# Mutating an antibody Fv against an AsnC/Lrp ligand-binding domain

Target, from a bacterial AsnC/Lrp transcription regulator: MAVTAWVLVQTEIGHARAVADAIAAADYDRVRVLCADTVTGPHDIIARFEGDDLDAISSAVENVVSNVGGVQNTVTCLSMWVG

Starting heavy and light variable domains: VH: QVQLVQSGAEVKKPGASVKVSCKASGYTFTEYKMSWVRQAPGQGLEWMGVITPRGSTVYAQKLQGRVTMTTDTSTSTAYMELRSLRSDDTAVYYCARNEKGALDVWGQGTTVTVSS VL: DIQMTQSPSSLSASVGDRVTITCRASEDIGKRLSWYQQKPGKAPKLLIYAASTLQTGVPSRFSGSGSGTDFTLTISSLQPEDFATYYCQQGGYIFTFGQGTKLEIK

The site comprised a helix bearing target D21, A22, A24 and A25, the following loop (A26, D27, Y28), a strand (L34 to D37), and a second helix (N63, N67) leading into V68. Each chain is numbered sequentially, without an antibody numbering scheme. All structures and binding effects here were computed, and none was measured.

At the start, heavy K33 formed a salt bridge with target D27 and hydrogen-bonded to the backbone of A25 and A26. Heavy R54 paired with target D37, while heavy T52 and V58 rested on target A25. Light Y93 lay against target A26 and V68, and light F95 against target D27. Each mutant was compared with the parent sequence, the best design up to that point.

## Heavy CDR2 and light CDR3

Heavy S56L was expected to reduce affinity sharply. The serine had sat against target D21 and hydrogen-bonded to it, whereas the mutant could not be placed reliably on the target. Leucine cannot make that bond, and a purely hydrocarbon side chain probably suited the nearby carboxylate poorly.

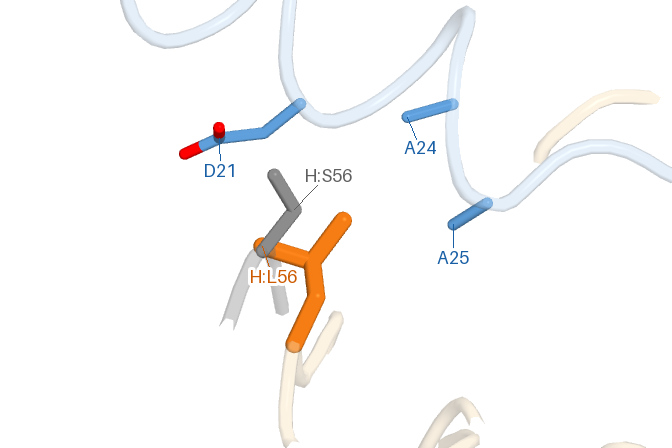
Heavy S56L near target D21, A24 and A25, with the old side chain in gray, the new one in orange and target residues in blue. In every panel, a dashed line is a polar contact in that particular model; the text goes by what most predictions agree on, which may be fewer bonds.

Heavy S56E, heavy D104N and light G92F together were expected to enhance affinity. Heavy E56 gave up the hydrogen bond but lay along target D21 and A24. Light G92 had made a backbone hydrogen bond with target D27; F92 instead put its ring against target V64 and N67, while heavy G101 gained a backbone hydrogen bond to D27. Heavy position 104 had no lasting contact either way. The added packing may have helped, though no single mutation could be credited. This mutant became the parent sequence.

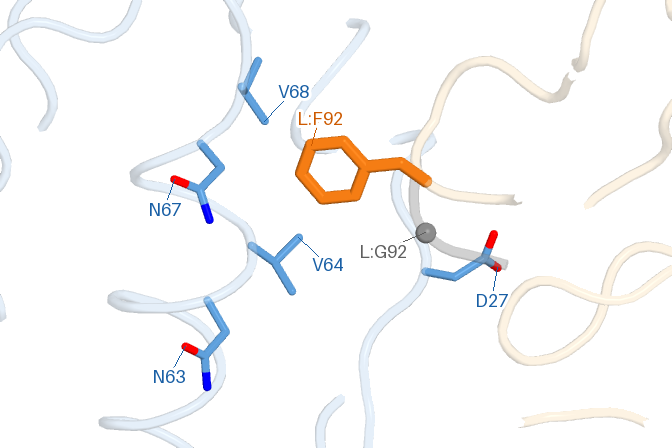
Light G92F with target D27, N63, V64, N67 and V68.

Pairing heavy R54W with light Y93I gave a large expected reduction in affinity. In the parent sequence, heavy R54 only grazed target L34 and C35, while light Y93 covered target A22, A26 and V68 and hydrogen-bonded to the G69 backbone. The mutant had no dependable binding geometry. Losing a positive charge near this acidic surface was one possible cause, but the two mutations could not be separated.

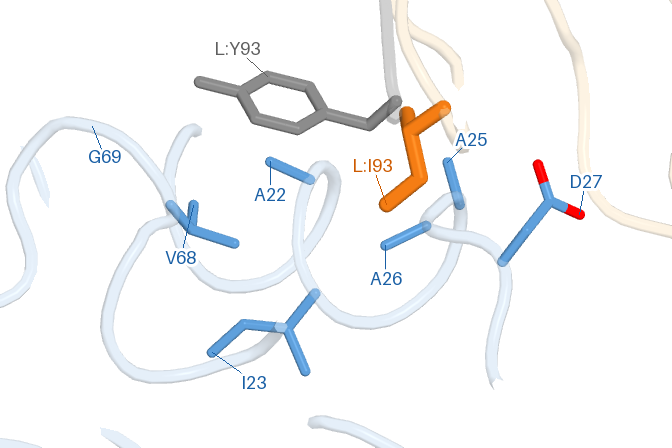
Light Y93I, overlaid on the parent pose, with target A22, I23, A25, A26, D27, V68 and G69.

## The light chain beside the second helix

Light R32S was expected to reduce affinity. The arginine had brushed target N63, and the serine made no persistent contact. So faint a contact explained little, although the loss of positive charge may have mattered. The arginine stayed.

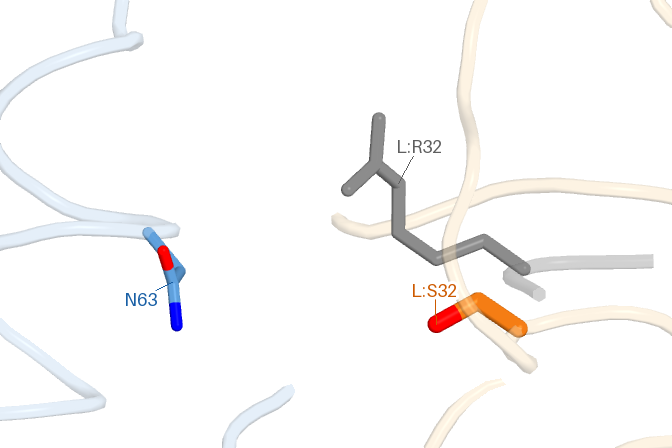
Light R32S beside target N63.

For heavy R54L with light F92V, the expected drop in affinity was large. Heavy R54 had lain at the edge of target L34 and C35, and light F92 against target V64 and N67; the mutant's placement was uncertain. Valine has less reach than phenylalanine, and leucine removed the charge at heavy 54, so either could have contributed.

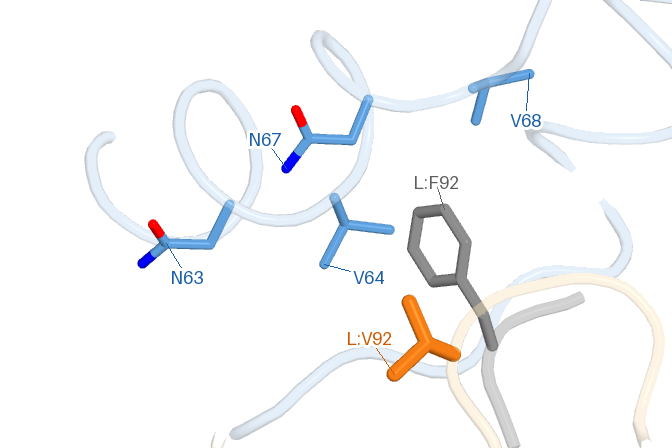
Light F92V, superimposed on the parent pose, with target N63, V64, N67 and V68.

## Around the turn from target A25 to D27

A mutant carrying heavy N98T, light Y93W and light F95N was expected to have reduced affinity. Heavy 98 and light 95 lost their marginal contacts with target D27. Light W93 kept target A22, A26 and V68 and reached N67, but lacked the hydrogen bond to G69. Light F92 also came off target V64 and N67, and heavy K33 no longer packed against target A25, suggesting that the changes disturbed their neighbors.

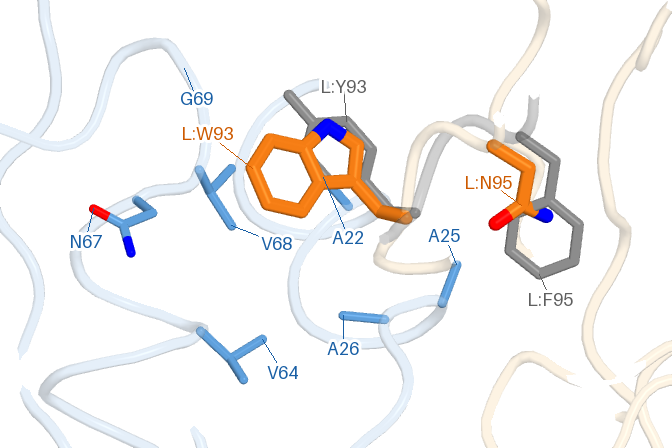
Light Y93W and F95N with target A22, A25, A26, V64, N67, V68 and G69.

Heavy V50W combined with light Y93W was expected to reduce affinity greatly. Heavy V50 had only just reached target A25, and light Y93 had spanned target A22, A26 and V68. No convincing complex emerged, perhaps because two bulky indoles crowded this alanine-rich surface.

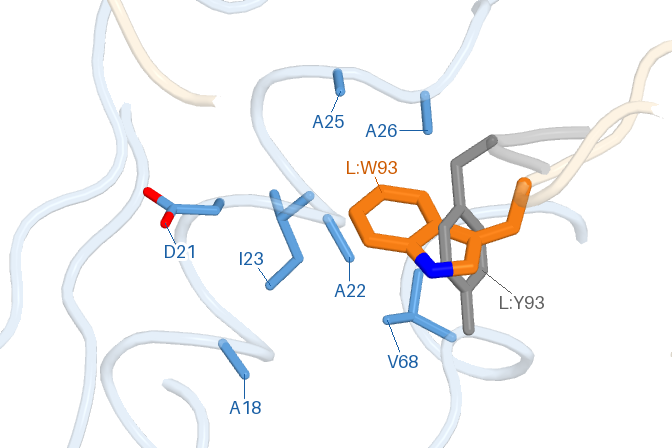
Light Y93W, overlaid on the parent pose, with target A18, D21, A22, I23, A25, A26 and V68.

With heavy K33N, heavy T57E and light F95N, expected affinity fell steeply. The mutant lacked a trustworthy pose. Asparagine is too short and lacks the charge to replace heavy K33, which had bound both target D27 and the backbone of A25 and A26. Heavy T57E also put an acid where threonine had skimmed target D21, and light F95N removed a ring bordering target D27. The lysine was a plausible culprit, but was not tested alone.

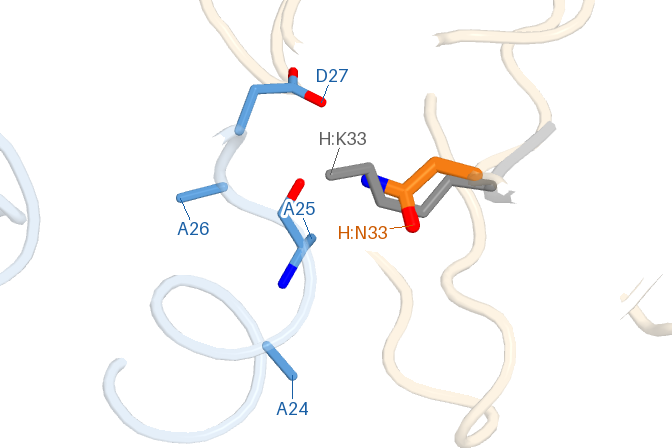
Heavy K33N, placed on the parent pose, with target A24, A25, A26 and D27.

On its own, light Y93W was expected to reduce affinity. The tryptophan retained target A26 and V68 and added N67, but lost A22 and the hydrogen bond to G69. The larger ring apparently fitted this spot less well, and the parent sequence was kept.

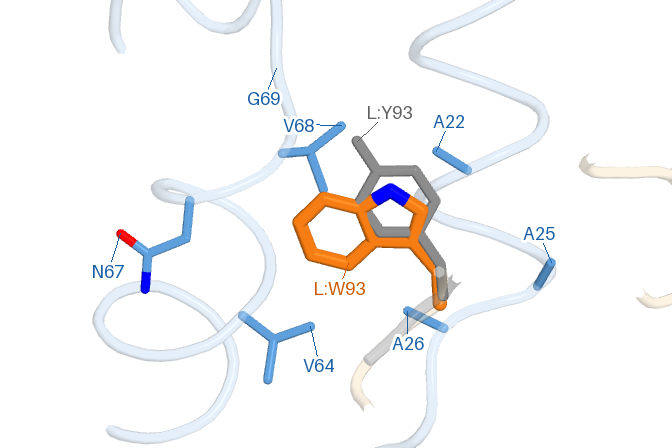
Light Y93W with target A22, A25, A26, V64, N67, V68 and G69.

## Heavy CDR3 and its neighbors

Heavy G101V lowered the expected affinity. The glycine's backbone hydrogen bond to target D27 gave way to a glancing contact. A branched side chain may have restricted the loop's shape or its approach to the target.

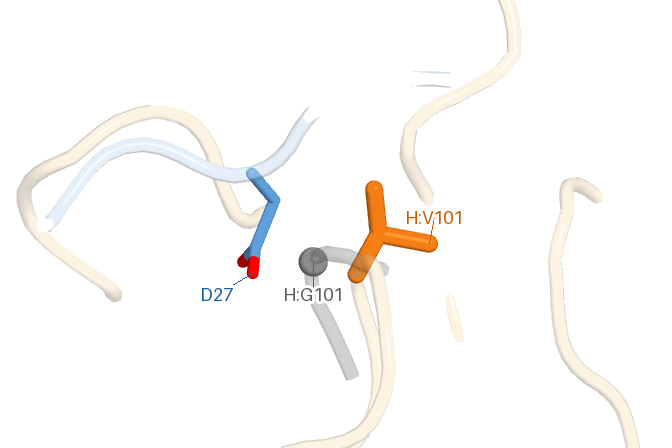
Heavy G101V beside target D27.

Heavy N98R was expected to enhance affinity. Where asparagine had scarcely reached target D27, arginine formed a salt bridge with it and hydrogen-bonded to the A25 backbone. Light Y93 also gained packing on target A25. A long, positive side chain seemed well matched to the carboxylate and the backbone carbonyls at the helix end. The mutation entered the parent sequence.

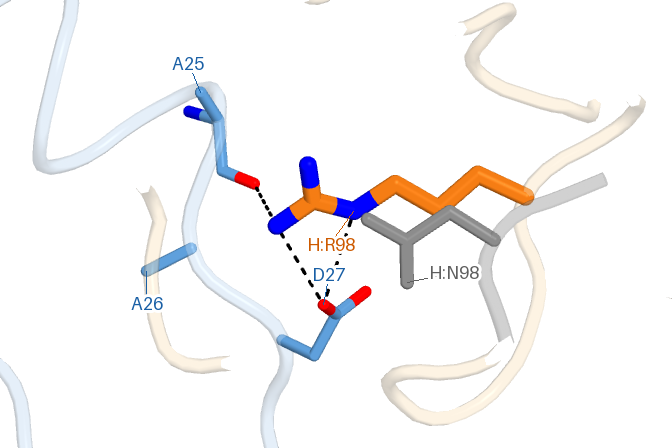
Heavy N98R with target A25, A26 and D27.

Combining heavy A102G with light Y93I brought an expected enhancement in affinity. Heavy 102 had no stable target contact before or after. Light I93 kept target A22 and A26 but released A25 and V68. Meanwhile, light F92 left target V64, settled against D27 and Y28, and formed a backbone hydrogen bond with D27, as heavy G101 lost its own.

The smaller side chains may have let the loops reseat, though neither was tested alone. The result also suggested that heavy R54W had driven the earlier loss involving light Y93I, although the backgrounds differed. Both mutations were carried forward.

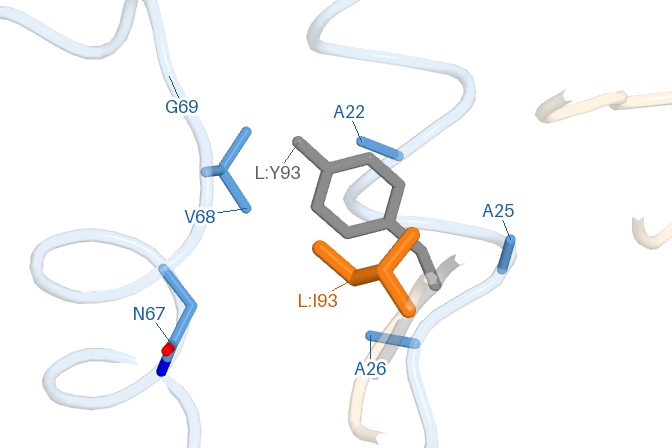
Light Y93I with target A22, A25, A26, N67, V68 and G69.

## Heavy CDR2 and the interface rim

Heavy T52V with heavy E56L was expected to cause a major reduction in affinity. Heavy T52 had rested on target A24 and A25, and heavy E56 on target D21 and A24. With both polar groups removed, the complex could not be modelled with confidence. This echoed heavy S56L, though the valine may have contributed too.

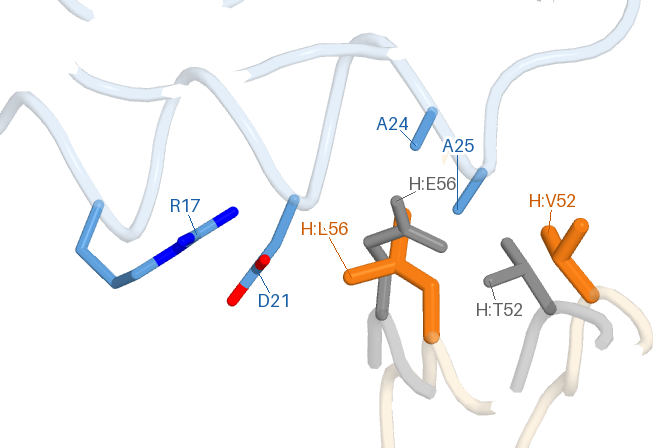
Heavy E56L and T52V with target R17, D21, A24 and A25.

Heavy E56R, heavy G101E and light F92L were together expected to reduce affinity substantially. Heavy R56 kept target A24, formed a salt bridge with D21 and hydrogen-bonded to the backbone of A20 and A36. However, heavy R54 lost target C35 and its salt bridge with D37, and heavy T52 lost target A24. Light L92 kept the backbone bond to target D27 but traded packing on A26, D27, Y28, N63 and N67 for V64. Heavy E101, like the glycine, only skimmed target D27, but brought a like charge near it. The new bonds apparently did not offset these costs.

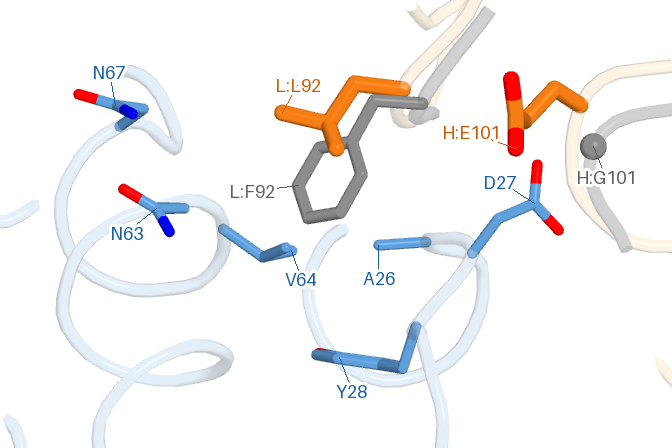
Light F92L and heavy G101E with target A26, D27, Y28, N63, V64 and N67.

Heavy N104D with light G30N left the expected affinity essentially unchanged. Neither position held a consistent target contact in either form. Since this restored the original aspartate, heavy D104N had probably contributed little earlier. The parent sequence was retained.

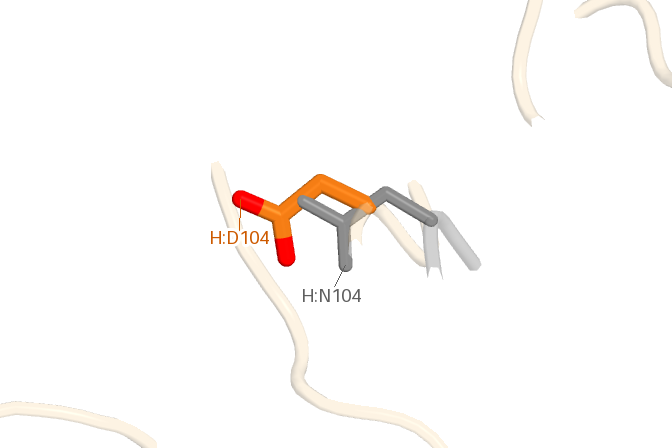
Heavy N104D, with no target residue close enough to be drawn.

## The interface as a whole

The best design carried heavy S56E, N98R, A102G and D104N, and light G92F and Y93I. Its interface was modelled with confidence, and its expected affinity was greatly enhanced over the start.

Its sequences: VH: QVQLVQSGAEVKKPGASVKVSCKASGYTFTEYKMSWVRQAPGQGLEWMGVITPRGETVYAQKLQGRVTMTTDTSTSTAYMELRSLRSDDTAVYYCARREKGGLNVWGQGTTVTVSS VL: DIQMTQSPSSLSASVGDRVTITCRASEDIGKRLSWYQQKPGKAPKLLIYAASTLQTGVPSRFSGSGSGTDFTLTISSLQPEDFATYYCQQGFIIFTFGQGTKLEIK

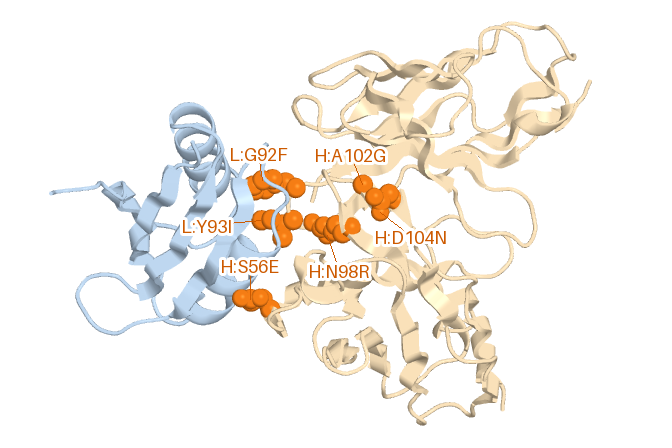
The whole final complex, with the target in pale blue, the binder in pale orange and side chains that differ from the start as orange spheres.

The predictions favored long, positive side chains at heavy 33 and 98 to pair with target D27, and arginine at heavy 54 facing target D37. Along the first helix, they favored threonine at heavy 52 and a polar residue at heavy 56, with glutamate in the best design. They also favored phenylalanine at light 92, spanning the target's D27 loop and second helix, and isoleucine at light 93 over target A22 and A26, alongside glycine at heavy 102.

The predictions argued against leucine at heavy 56, tryptophan at light 93, valine at heavy 101 and serine in place of light R32. On the weaker evidence of combined mutants, they also disfavored removing the charge at heavy 33 or 54 and replacing light F92 with valine or leucine.